# Substitutions in an antibody against a bacterial RidA family protein

The target is a bacterial RidA family protein: MSGGIEAQTKQVMENLSDVLREAKTDFDNVIFARVYLVNFQDFDKMNAVYEQYFAKGKLPARTCIGVTGLAVGASVEIDFIVAV

The starting antibody Fv, with heavy (HC) and light (LC) chains each numbered sequentially: VH: EVQLLESGGGLVQPGGSLRLSCAASGFTFSFAYMSWVRQAPGKGLEWVSSIFEDSSNTYYADSVKGRFTISRDNSKNTLYLQMNSLRAEDTAVYYCARGYISFSNSPDSMSVWGQGTTVTVSS VL: QAVLTQPASLSASPGASASLTCTLRSGISVDFYNIYWYQQKPGSPPQYLLRYFSESRKQQGSGVPSRFSGSKDASANAGILLISGLQSEDEADYYCMIWQDGSDVFGGGTKLTVL

Predicted structure:
Amino acid sequence: MSGGIEAQTKQVMENLSDVLREAKTDFDNVIFARVYLVNFQDFDKMNAVYEQYFAKGKLPARTCIGVTGLAVGASVEIDFIVAV
Amino acid sequence: EVQLLESGGGLVQPGGSLRLSCAASGFTFSFAYMSWVRQAPGKGLEWVSSIFEDSSNTYYADSVKGRFTISRDNSKNTLYLQMNSLRAEDTAVYYCARGYISFSNSPDSMSVWGQGTTVTVSS
Amino acid sequence: QAVLTQPASLSASPGASASLTCTLRSGISVDFYNIYWYQQKPGSPPQYLLRYFSESRKQQGSGVPSRFSGSKDASANAGILLISGLQSEDEADYYCMIWQDGSDVFGGGTKLTVL
């Protein structure tokens, strides 16, 4: 993963957007999100990008935790649970 | 037809209070994220406050934090702004604006605006 | 330092194009924000025009003509509202806005004159 936390968050969210599109759904149907941060001090910068993908003021339930590391040296990882 | 109608503006002395109302019709109010935005005479737009559809979260501009309170009554399809400790710089036209509607493909953030109600704070 | 900066005024001829800019301050990258655009005519409330994040994530407001479009100039750290085929009715104030950390932040507005 290249770029700082904001660029990595954008890339993760764009990848998730592609998955949602292939499943013929959208971010409005995400019911739960899990966010993993290697450096929890990145939370505010991660969140500023993350929230741009949802309707303002209506975010899904979320768990965000700090971890010791992620694959390929990534700074952030996110997965979704979606209503179908 | 979607409509937002503000009321409750008027002339008030510094330090006074006013309560603004915004009556909503033509859409499901209880699904809508709602905002207040003001515009001082001859000036630009300034966001004031926003509230979630279920009132679970509220947000305020730093300039009004601690003095203004946003609320809503979904049973009456009405948005409110309680304004206390009013100052001259609060003089503006106050607009009510609708954001997203839950369970909808509608656009987010301030897609529908009312006509505004005027608040004048002057001695 | 203002979060969003817009030029105070812009003039353009009927039939030409106008490119209105909305520059984010240093430390905030335009690449990471939805840029919202609003039109306001004298004596009227603002009207929503469009939102632009990227070509795959954008939205035209209801009833807004396709001659209004959004884009971004990453090198200038700016959102762009392009109005092509200018008409006299396009003379108005134009505001940009971003949503940041629960707050909506407006630019100072650009008065567009069509002459």
């Amino acid at each position: 993963m290249s770029g700082g936390i904001e660029a990595q968050t954008k890339q993760v969210m764009e990848n998730l957007s592609d998955v949602l599109r292939e499943a013929k759904t959208d971010f409005d149907n995400v019911i739960f999100a899990r966010v993993y941060l290697v450096n929890f001090q990145d939370f505010d910068k991660m969140n500023a990008v993350y929230e741009q993908y949802f309707a303002k003021g209506k975010l899904p339930a979320r768990t965000c935790i700090g971890v010791t590391g992620l694959a390929v040296g990534a700074s952030v990882e996110i997965d979704f649970i979606v209503a179908v | 037809e979607v409509q937002l109608l503000e009321s409750g503006g008027g002339l008030v002395q510094p330090g006074g209070s006013l309560r603004l109302s915004c009556a909503a019709s033509g859409f499901t109010f209880s699904f809508a994220y709602m905002s207040w935005v003001r515009q001082a005479p001859g000036k630009g737009l300034e966001w004031v406050s926003s509230i979630f559809e279920d009132s679970s979260n509220t947000y305020y501009a730093d300039s009004v934090k601690g003095r203004f309170t946003i609320s809503r009554d979904n049973s009456k399809n009405t948005l409110y702004l309680q304004m206390n400790s009013l100052r001259a710089e609060d003089t503006a036209v106050y607009y009510c604006a609708r954001g997203y509607i839950s369970f909808s493909n509608s656009p987010d953030s301030m897609s529908v605006w009312g006509q505004g109600t005027t608040v004048t704070v002057s001695s | 330092q203002a979060v969003l900066t817009q030029p105070a005024s812009l003039s353009a001829s009927p039939g030409a194009s106008a490119s209105l800019t909305c520059t984010l301050r240093s430390g905030i990258s335009v690449d990471f924000y939805n840029i919202y655009w609003y039109q306001q005519k004298p004596g009227s409330p603002p009207q929503y025009l469009l939102r632009y994040f990227s070509e795959s994530r954008k939205q035209q407001g209801s009833g807004v003509p396709s001659r209004f479009s959004g884009s971004k100039d990453a090198s200038a750290n700016a959102g762009i509202l392009l109005i092509s085929g200018l008409q006299s009715e396009d003379e108005a104030d134009y505001y940009c806005m971003i949503w940041q950390d629960g707050s909506d932040v407006f630019g100072g507005g650009t008065k567009l004159t069509v002459l």

All structures and effects on binding here are computed predictions, presumably reasonable guesses but not measurements.

## Design 1: HC Ser106 to Asp and LC Asn34 to Ser

How would binding shift if the binder took on HC Ser106 to Asp and LC Asn34 to Ser?

Prediction: It would likely weaken sharply, so the starting design remains the parent, the best so far.

LC Asn34, in CDR-L1, hydrogen bonds with both the side chain and backbone of target Gln52, while HC Ser106, in CDR-H3, has no consistent target contact. Serine may be too short to maintain the bonds to the glutamine. However, the variant cannot be placed reliably on the target, and the substitutions' effects cannot be separated.

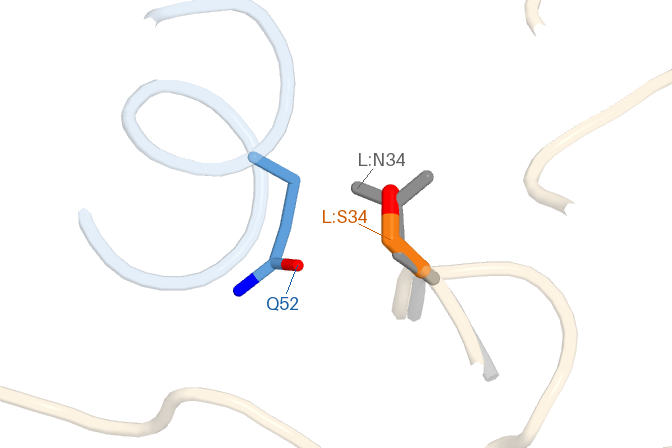
LC Asn34 to Ser beside target Gln52, with the old side chain gray, the new one orange and the target blue. In every panel, a dashed line is a polar contact in that particular model; the text counts only contacts that most of the models share.

## Design 2: LC Phe32 to Asn and LC Trp99 to Asp

Could LC Phe32 to Asn with LC Trp99 to Asp weaken the interaction?

Prediction: Yes, it likely weakens it greatly, and the parent stays.

LC Phe32, in CDR-L1, rests against target helix residues Glu6, Ala7, Lys10 and Val49. LC Trp99, in CDR-L3, lies against target Glu51 and Lys56. No convincing complex emerges for the variant. Small polar side chains presumably cover less surface than these rings, and aspartate may also repel target Glu51.

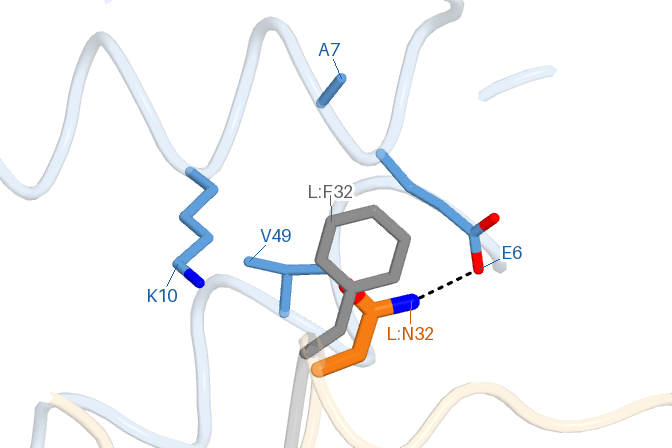
LC Phe32 to Asn with target Glu6, Ala7, Lys10 and Val49.

## Design 3: LC Phe32 to Arg

What is LC Phe32 to Arg likely to do to binding?

Prediction: Likely diminish it severely, so phenylalanine is retained.

This substitution alone leaves the binder's placement uncertain. Target Ala7, Val49 and the carbon stems of Glu6 and Lys10 offer a largely nonpolar surface. Arginine probably suits it poorly, and would bring a positive charge close to the lysine.

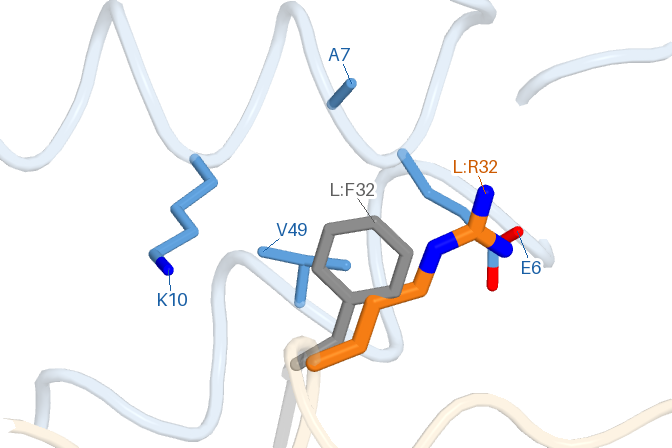
LC Phe32 to Arg, laid onto the parent's pose, with target Glu6, Ala7, Lys10 and Val49.

## Design 4: LC Trp99 to Tyr

How would binding shift with LC Trp99 to Tyr?

Prediction: It would probably strengthen, and this design becomes the parent.

Like tryptophan, tyrosine lies against target Glu51 and Lys56, and its backbone hydrogen bonds to target Gln52. Elsewhere, LC Arg57 trades a hydrogen bond to the backbone of target Tyr53 for one to target Ser17. The smaller ring may fit more comfortably, but such similar contacts do not clearly explain the gain.

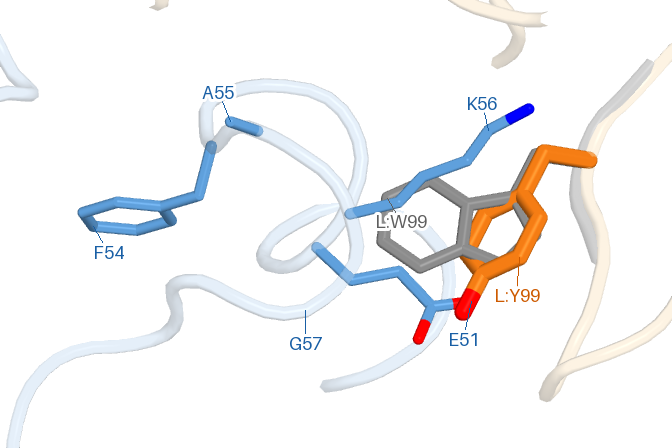
LC Trp99 to Tyr with target Glu51, Phe54, Ala55, Lys56 and Gly57.

## Design 5: HC Phe52 to Asn and LC Arg57 to Gln

Could HC Phe52 to Asn with LC Arg57 to Gln weaken the interaction?

Prediction: Yes, it likely does, and neither is kept.

In CDR-H2, HC Asn52 loses the contact that phenylalanine makes with target Gly57. In CDR-L2, LC Gln57 still bonds to target Ser17 and touches Tyr53, but no longer reaches Glu14. The binder shifts, bringing HC Asn105 against target Asp28 while breaking the salt bridge between LC Asp31 and target Lys10. Reduced packing at either substituted site could account for the decline.

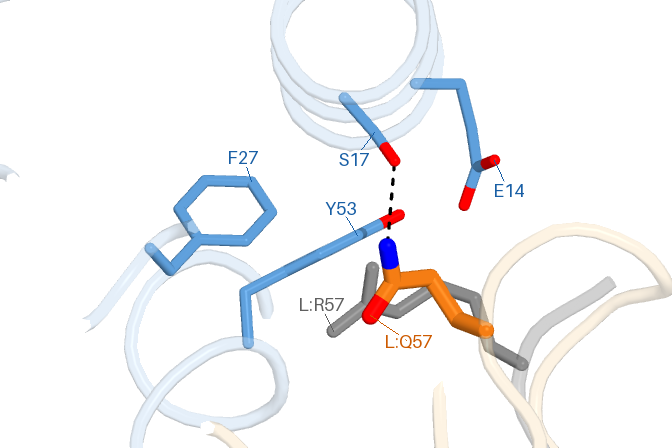
LC Arg57 to Gln with target Glu14, Ser17, Phe27 and Tyr53.

## Design 6: HC Tyr33 to Arg

What is HC Tyr33 to Arg likely to do to binding?

Prediction: Likely diminish it, so tyrosine stays.

HC Tyr33, in CDR-H1, leans on target Lys56. Arginine keeps that contact but sets one positive charge beside another, a plausible source of the penalty. Elsewhere, LC Asp101 approaches the similarly charged target Glu51, and HC Phe103 loses touch with target Tyr53.

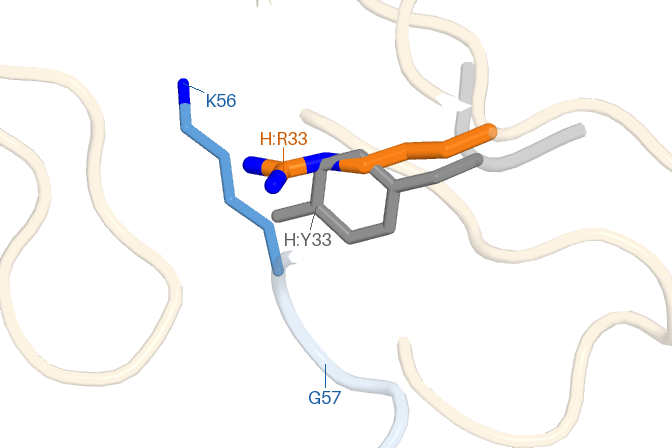
HC Tyr33 to Arg with target Lys56 and Gly57.

## Design 7: LC Asn34 to Asp and LC Phe53 to Leu

How would binding respond to LC Asn34 to Asp and LC Phe53 to Leu?

Prediction: It would likely weaken greatly, leaving the parent unchanged.

LC Asp34 holds target Gln52 only through its own backbone, probably because aspartate lacks asparagine's side-chain hydrogen bond donor. In CDR-L2, LC Leu53 keeps phenylalanine's contact with target Tyr53 but not with Lys10. New hydrogen bonds elsewhere, including LC Ser56 to target Glu14, apparently fail to compensate. This pair alone cannot show which substitution costs more.

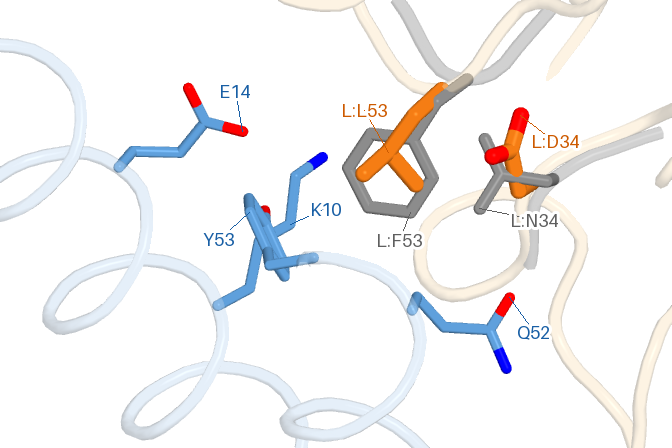
LC Phe53 to Leu and LC Asn34 to Asp with target Lys10, Glu14, Gln52 and Tyr53.

## Design 8: HC Phe103 to His

Could HC Phe103 to His weaken the interaction?

Prediction: Unlikely; it should stay similar, and the parent is retained.

HC Phe103, in CDR-H3, touches target Tyr53, whereas histidine finds no lasting partner. That contact therefore seems to contribute little in this parent.

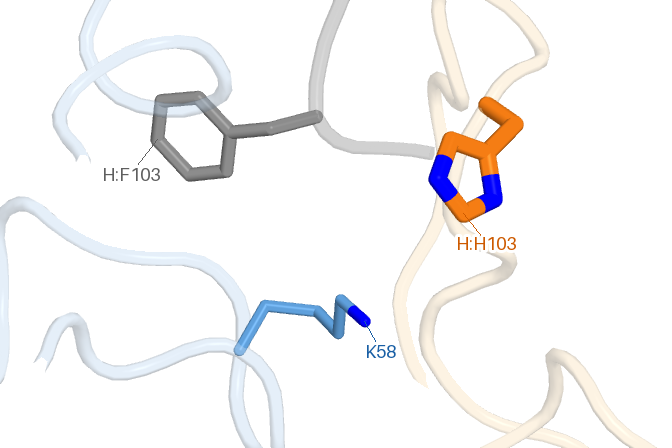
HC Phe103 to His, with the parent laid onto the new pose and target Lys58 drawn.

## Design 9: LC Phe53 to Val

What is LC Phe53 to Val likely to do to binding?

Prediction: Likely diminish it sharply, so valine is not adopted.

Contacts with target Lys10 and Tyr53 disappear, presumably because the short, branched valine cannot span the gap. The effect spreads: LC Asn34 loses a hydrogen bond to target Gln52, and LC Asp31 loses its salt bridge to target Lys10.

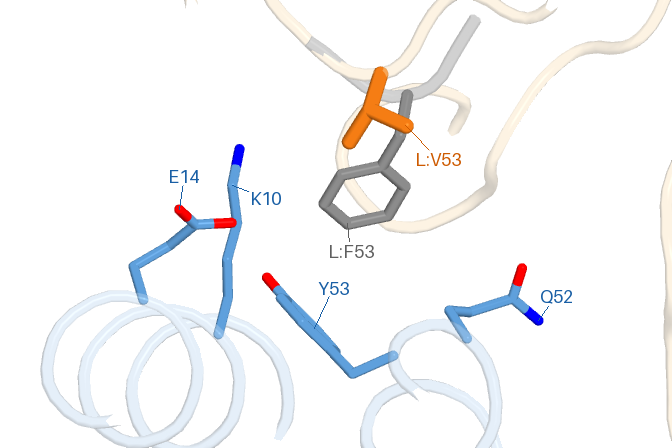
LC Phe53 to Val with target Lys10, Glu14, Gln52 and Tyr53.

## Design 10: LC Phe32 to Arg, alongside LC Tyr99

How would binding shift with LC Phe32 to Arg now that the parent carries LC Tyr99?

Prediction: It would likely weaken severely again, and the parent stands.

As in Design 3, replacing the ring that covers target Glu6, Ala7, Lys10 and Val49 yields no dependable bound arrangement. The apparent mismatch holds with either aromatic residue at LC position 99.

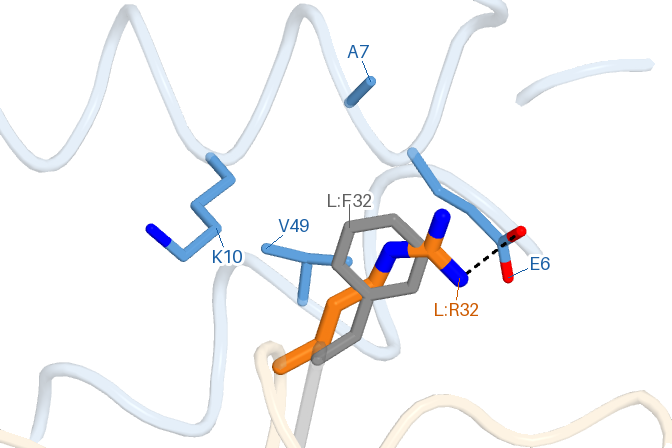
LC Phe32 to Arg with target Glu6, Ala7, Lys10 and Val49.

## Design 11: LC Phe53 to Glu and LC Tyr99 to His

Could LC Phe53 to Glu with LC Tyr99 to His weaken the interaction?

Prediction: Yes, likely by a wide margin, so both are dropped.

In the parent, LC Phe53 meets target Lys10 and Tyr53, and LC Tyr99 meets target Glu51 and Lys56. The variant's position is too uncertain to assign contacts. Burying glutamate's charge may be costly, and histidine offers a smaller ring, but neither effect is isolated.

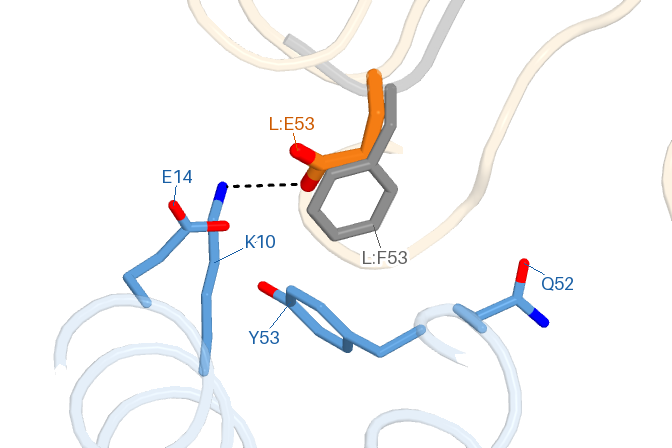
LC Phe53 to Glu with target Lys10, Glu14, Gln52 and Tyr53.

## Design 12: LC Phe32 to Asn and LC Ser56 to Lys

What are LC Phe32 to Asn and LC Ser56 to Lys likely to do to binding?

Prediction: Likely diminish it greatly, and neither carries forward.

LC Asn32 retains contact with target Val49 but gives up Glu6, Ala7 and Lys10. LC position 56, in CDR-L2, is peripheral here: serine grazes target Glu14, and lysine grazes target Asp18. Losing the ring seems the likelier cause, although the lysine may contribute.

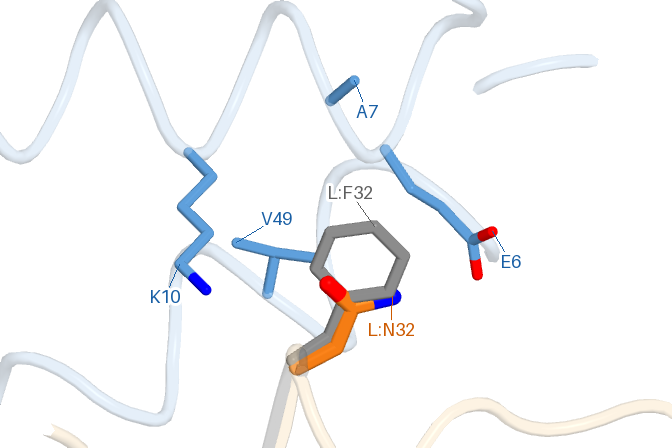
LC Phe32 to Asn with target Glu6, Ala7, Lys10 and Val49.

## Design 13: LC Phe32 to His and LC Asn34 to Met

How would binding change with LC Phe32 to His and LC Asn34 to Met?

Prediction: It would likely become much weaker, so the parent remains.

With no trustworthy structure for this complex, the explanation rests on chemistry. Histidine is more polar than phenylalanine and may suit the patch around target Ala7 and Val49 less well. Methionine cannot reproduce asparagine's side-chain hydrogen bonds to target Gln52. Either or both could matter.

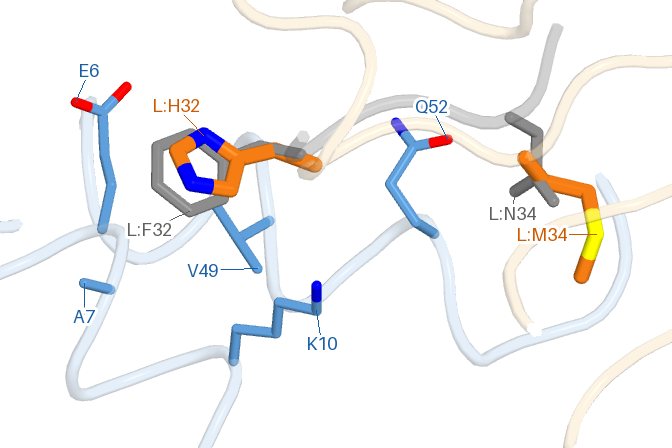
LC Phe32 to His and LC Asn34 to Met with target Glu6, Ala7, Lys10, Val49 and Gln52.

## Design 14: LC Asp31 to Phe and LC Asn34 to Asp

Could LC Asp31 to Phe with LC Asn34 to Asp weaken the interaction?

Prediction: Yes, it likely weakens it severely, and both are set aside.

These CDR-L1 substitutions remove the charge that pairs with target Lys10 and the amide that bonds to target Gln52. No clear binding mode results. LC Asp34 also appears in Design 7, which casts suspicion on it without proving it responsible.

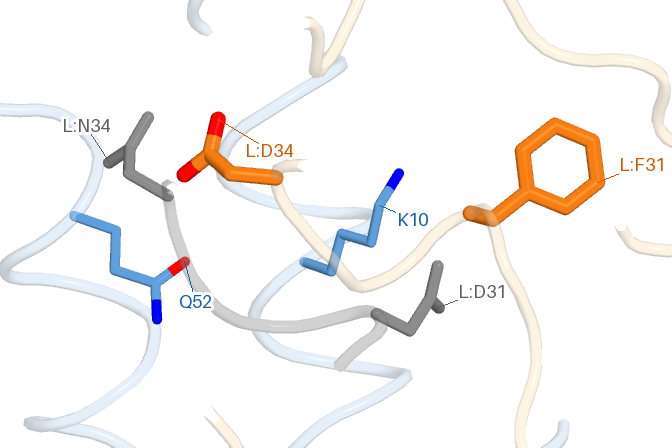
LC Asn34 to Asp and LC Asp31 to Phe with target Lys10 and Gln52.

## Design 15: HC Phe31 to Thr and LC Phe53 to Leu

What are HC Phe31 to Thr and LC Phe53 to Leu likely to do to binding?

Prediction: Likely enhance it, and both enter the new parent.

In CDR-H1, HC Phe31 only brushes target Lys58, whereas threonine hydrogen bonds to it through its own backbone. LC Leu53 keeps contact with target Tyr53 and releases Lys10. LC Ser56 gains a hydrogen bond to target Glu14, while the salt bridge from LC Asp31 to target Lys10 disappears and so seems dispensable.

Neither substitution earns sole credit. Still, leucine's acceptability here suggests that LC Asp34 is the main problem in Design 7.

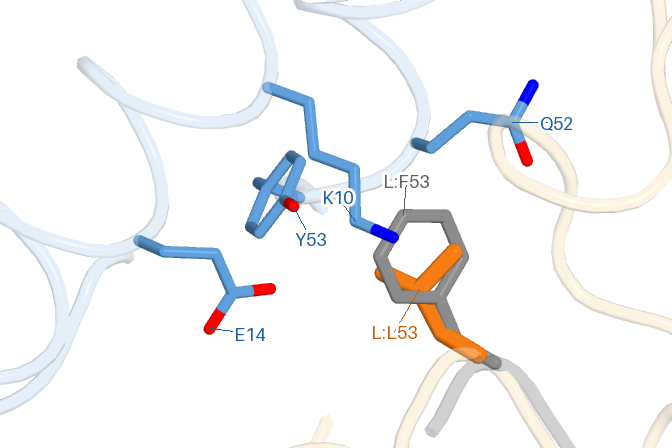
LC Phe53 to Leu with target Lys10, Glu14, Gln52 and Tyr53.

## Design 16: HC Tyr100 to Met

How would binding shift if the binder took on HC Tyr100 to Met?

Prediction: It would probably strengthen, making this design the parent.

At this CDR-H3 position, tyrosine only skims target Lys56, and methionine only skims target Ala55. HC Glu53 also loses a salt bridge with target Lys58. These contacts do not explain the improvement.

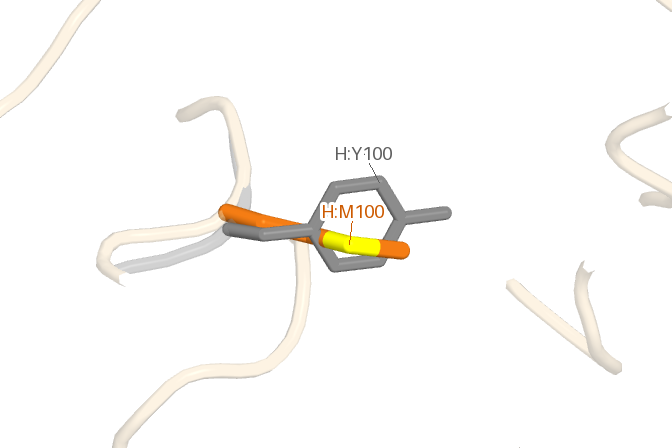
HC Tyr100 to Met, with no target residue close enough to be drawn.

## Design 17: LC Phe32 to Leu and LC Tyr99 to Met

Could LC Phe32 to Leu with LC Tyr99 to Met weaken the interaction?

Prediction: Yes, it likely weakens it greatly, and neither is kept.

LC Leu32 reaches target Glu6, Lys10 and Val49 but misses Ala7. LC Met99 keeps its backbone bond to target Gln52 and its contact with Lys56, but loses Glu51. LC Arg57 also loses its hydrogen bond to target Ser17 and salt bridge to Asp26. Both replacements are hydrophobic, so ring size or shape probably matters at one or both sites.

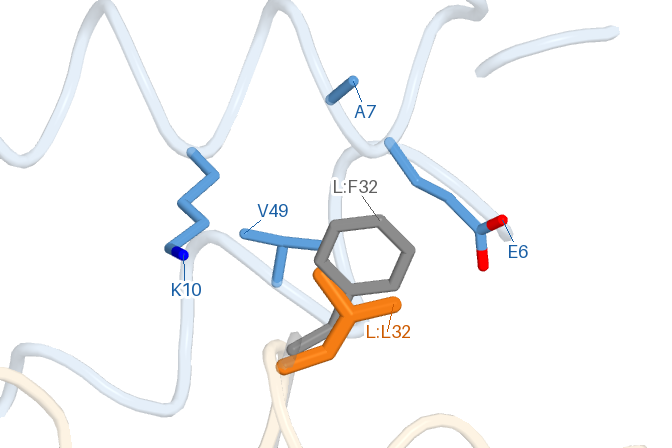
LC Phe32 to Leu with target Glu6, Ala7, Lys10 and Val49.

## What this target wants from a binder

Design 16 ranks best, with a confidently modelled interface and far better predicted binding than the start. It carries LC Trp99 to Tyr, HC Phe31 to Thr, LC Phe53 to Leu and HC Tyr100 to Met.

Its sequence: VH: EVQLLESGGGLVQPGGSLRLSCAASGFTFSTAYMSWVRQAPGKGLEWVSSIFEDSSNTYYADSVKGRFTISRDNSKNTLYLQMNSLRAEDTAVYYCARGMISFSNSPDSMSVWGQGTTVTVSS VL: QAVLTQPASLSASPGASASLTCTLRSGISVDFYNIYWYQQKPGSPPQYLLRYLSESRKQQGSGVPSRFSGSKDASANAGILLISGLQSEDEADYYCMIYQDGSDVFGGGTKLTVL

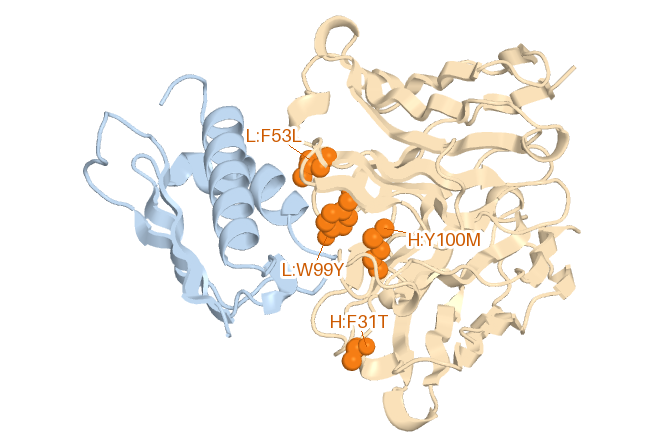
The whole final complex, with the target pale blue, the binder pale orange and side chains that differ from the start as orange spheres.

The predictions favor an interface carried mainly by the light chain. They prefer phenylalanine at LC position 32 for the patch around target Ala7 and Val49, and tyrosine at LC position 99 against target Glu51 and Lys56. LC position 53 appears to need a nonpolar side chain long enough to reach target Tyr53, such as leucine or phenylalanine. The amide of LC Asn34 appears to suit target Gln52, although it is only ever changed alongside another residue.

Around this core, the favored design keeps LC Arg57 against target Ser17, Asp26, Phe27 and Tyr53, and HC Phe52 against target Gly57. It meets target Lys56 with neutral HC Tyr33 and acidic LC Asp104, and places HC Thr31 and HC Met100 at the margins.

The predictions argue against arginine at LC position 32 or HC position 33, both beside target lysines, and against valine at LC position 53. Paired substitutions also caution against giving up the amide at LC position 34 or using smaller or nonaromatic side chains at LC positions 32 and 99.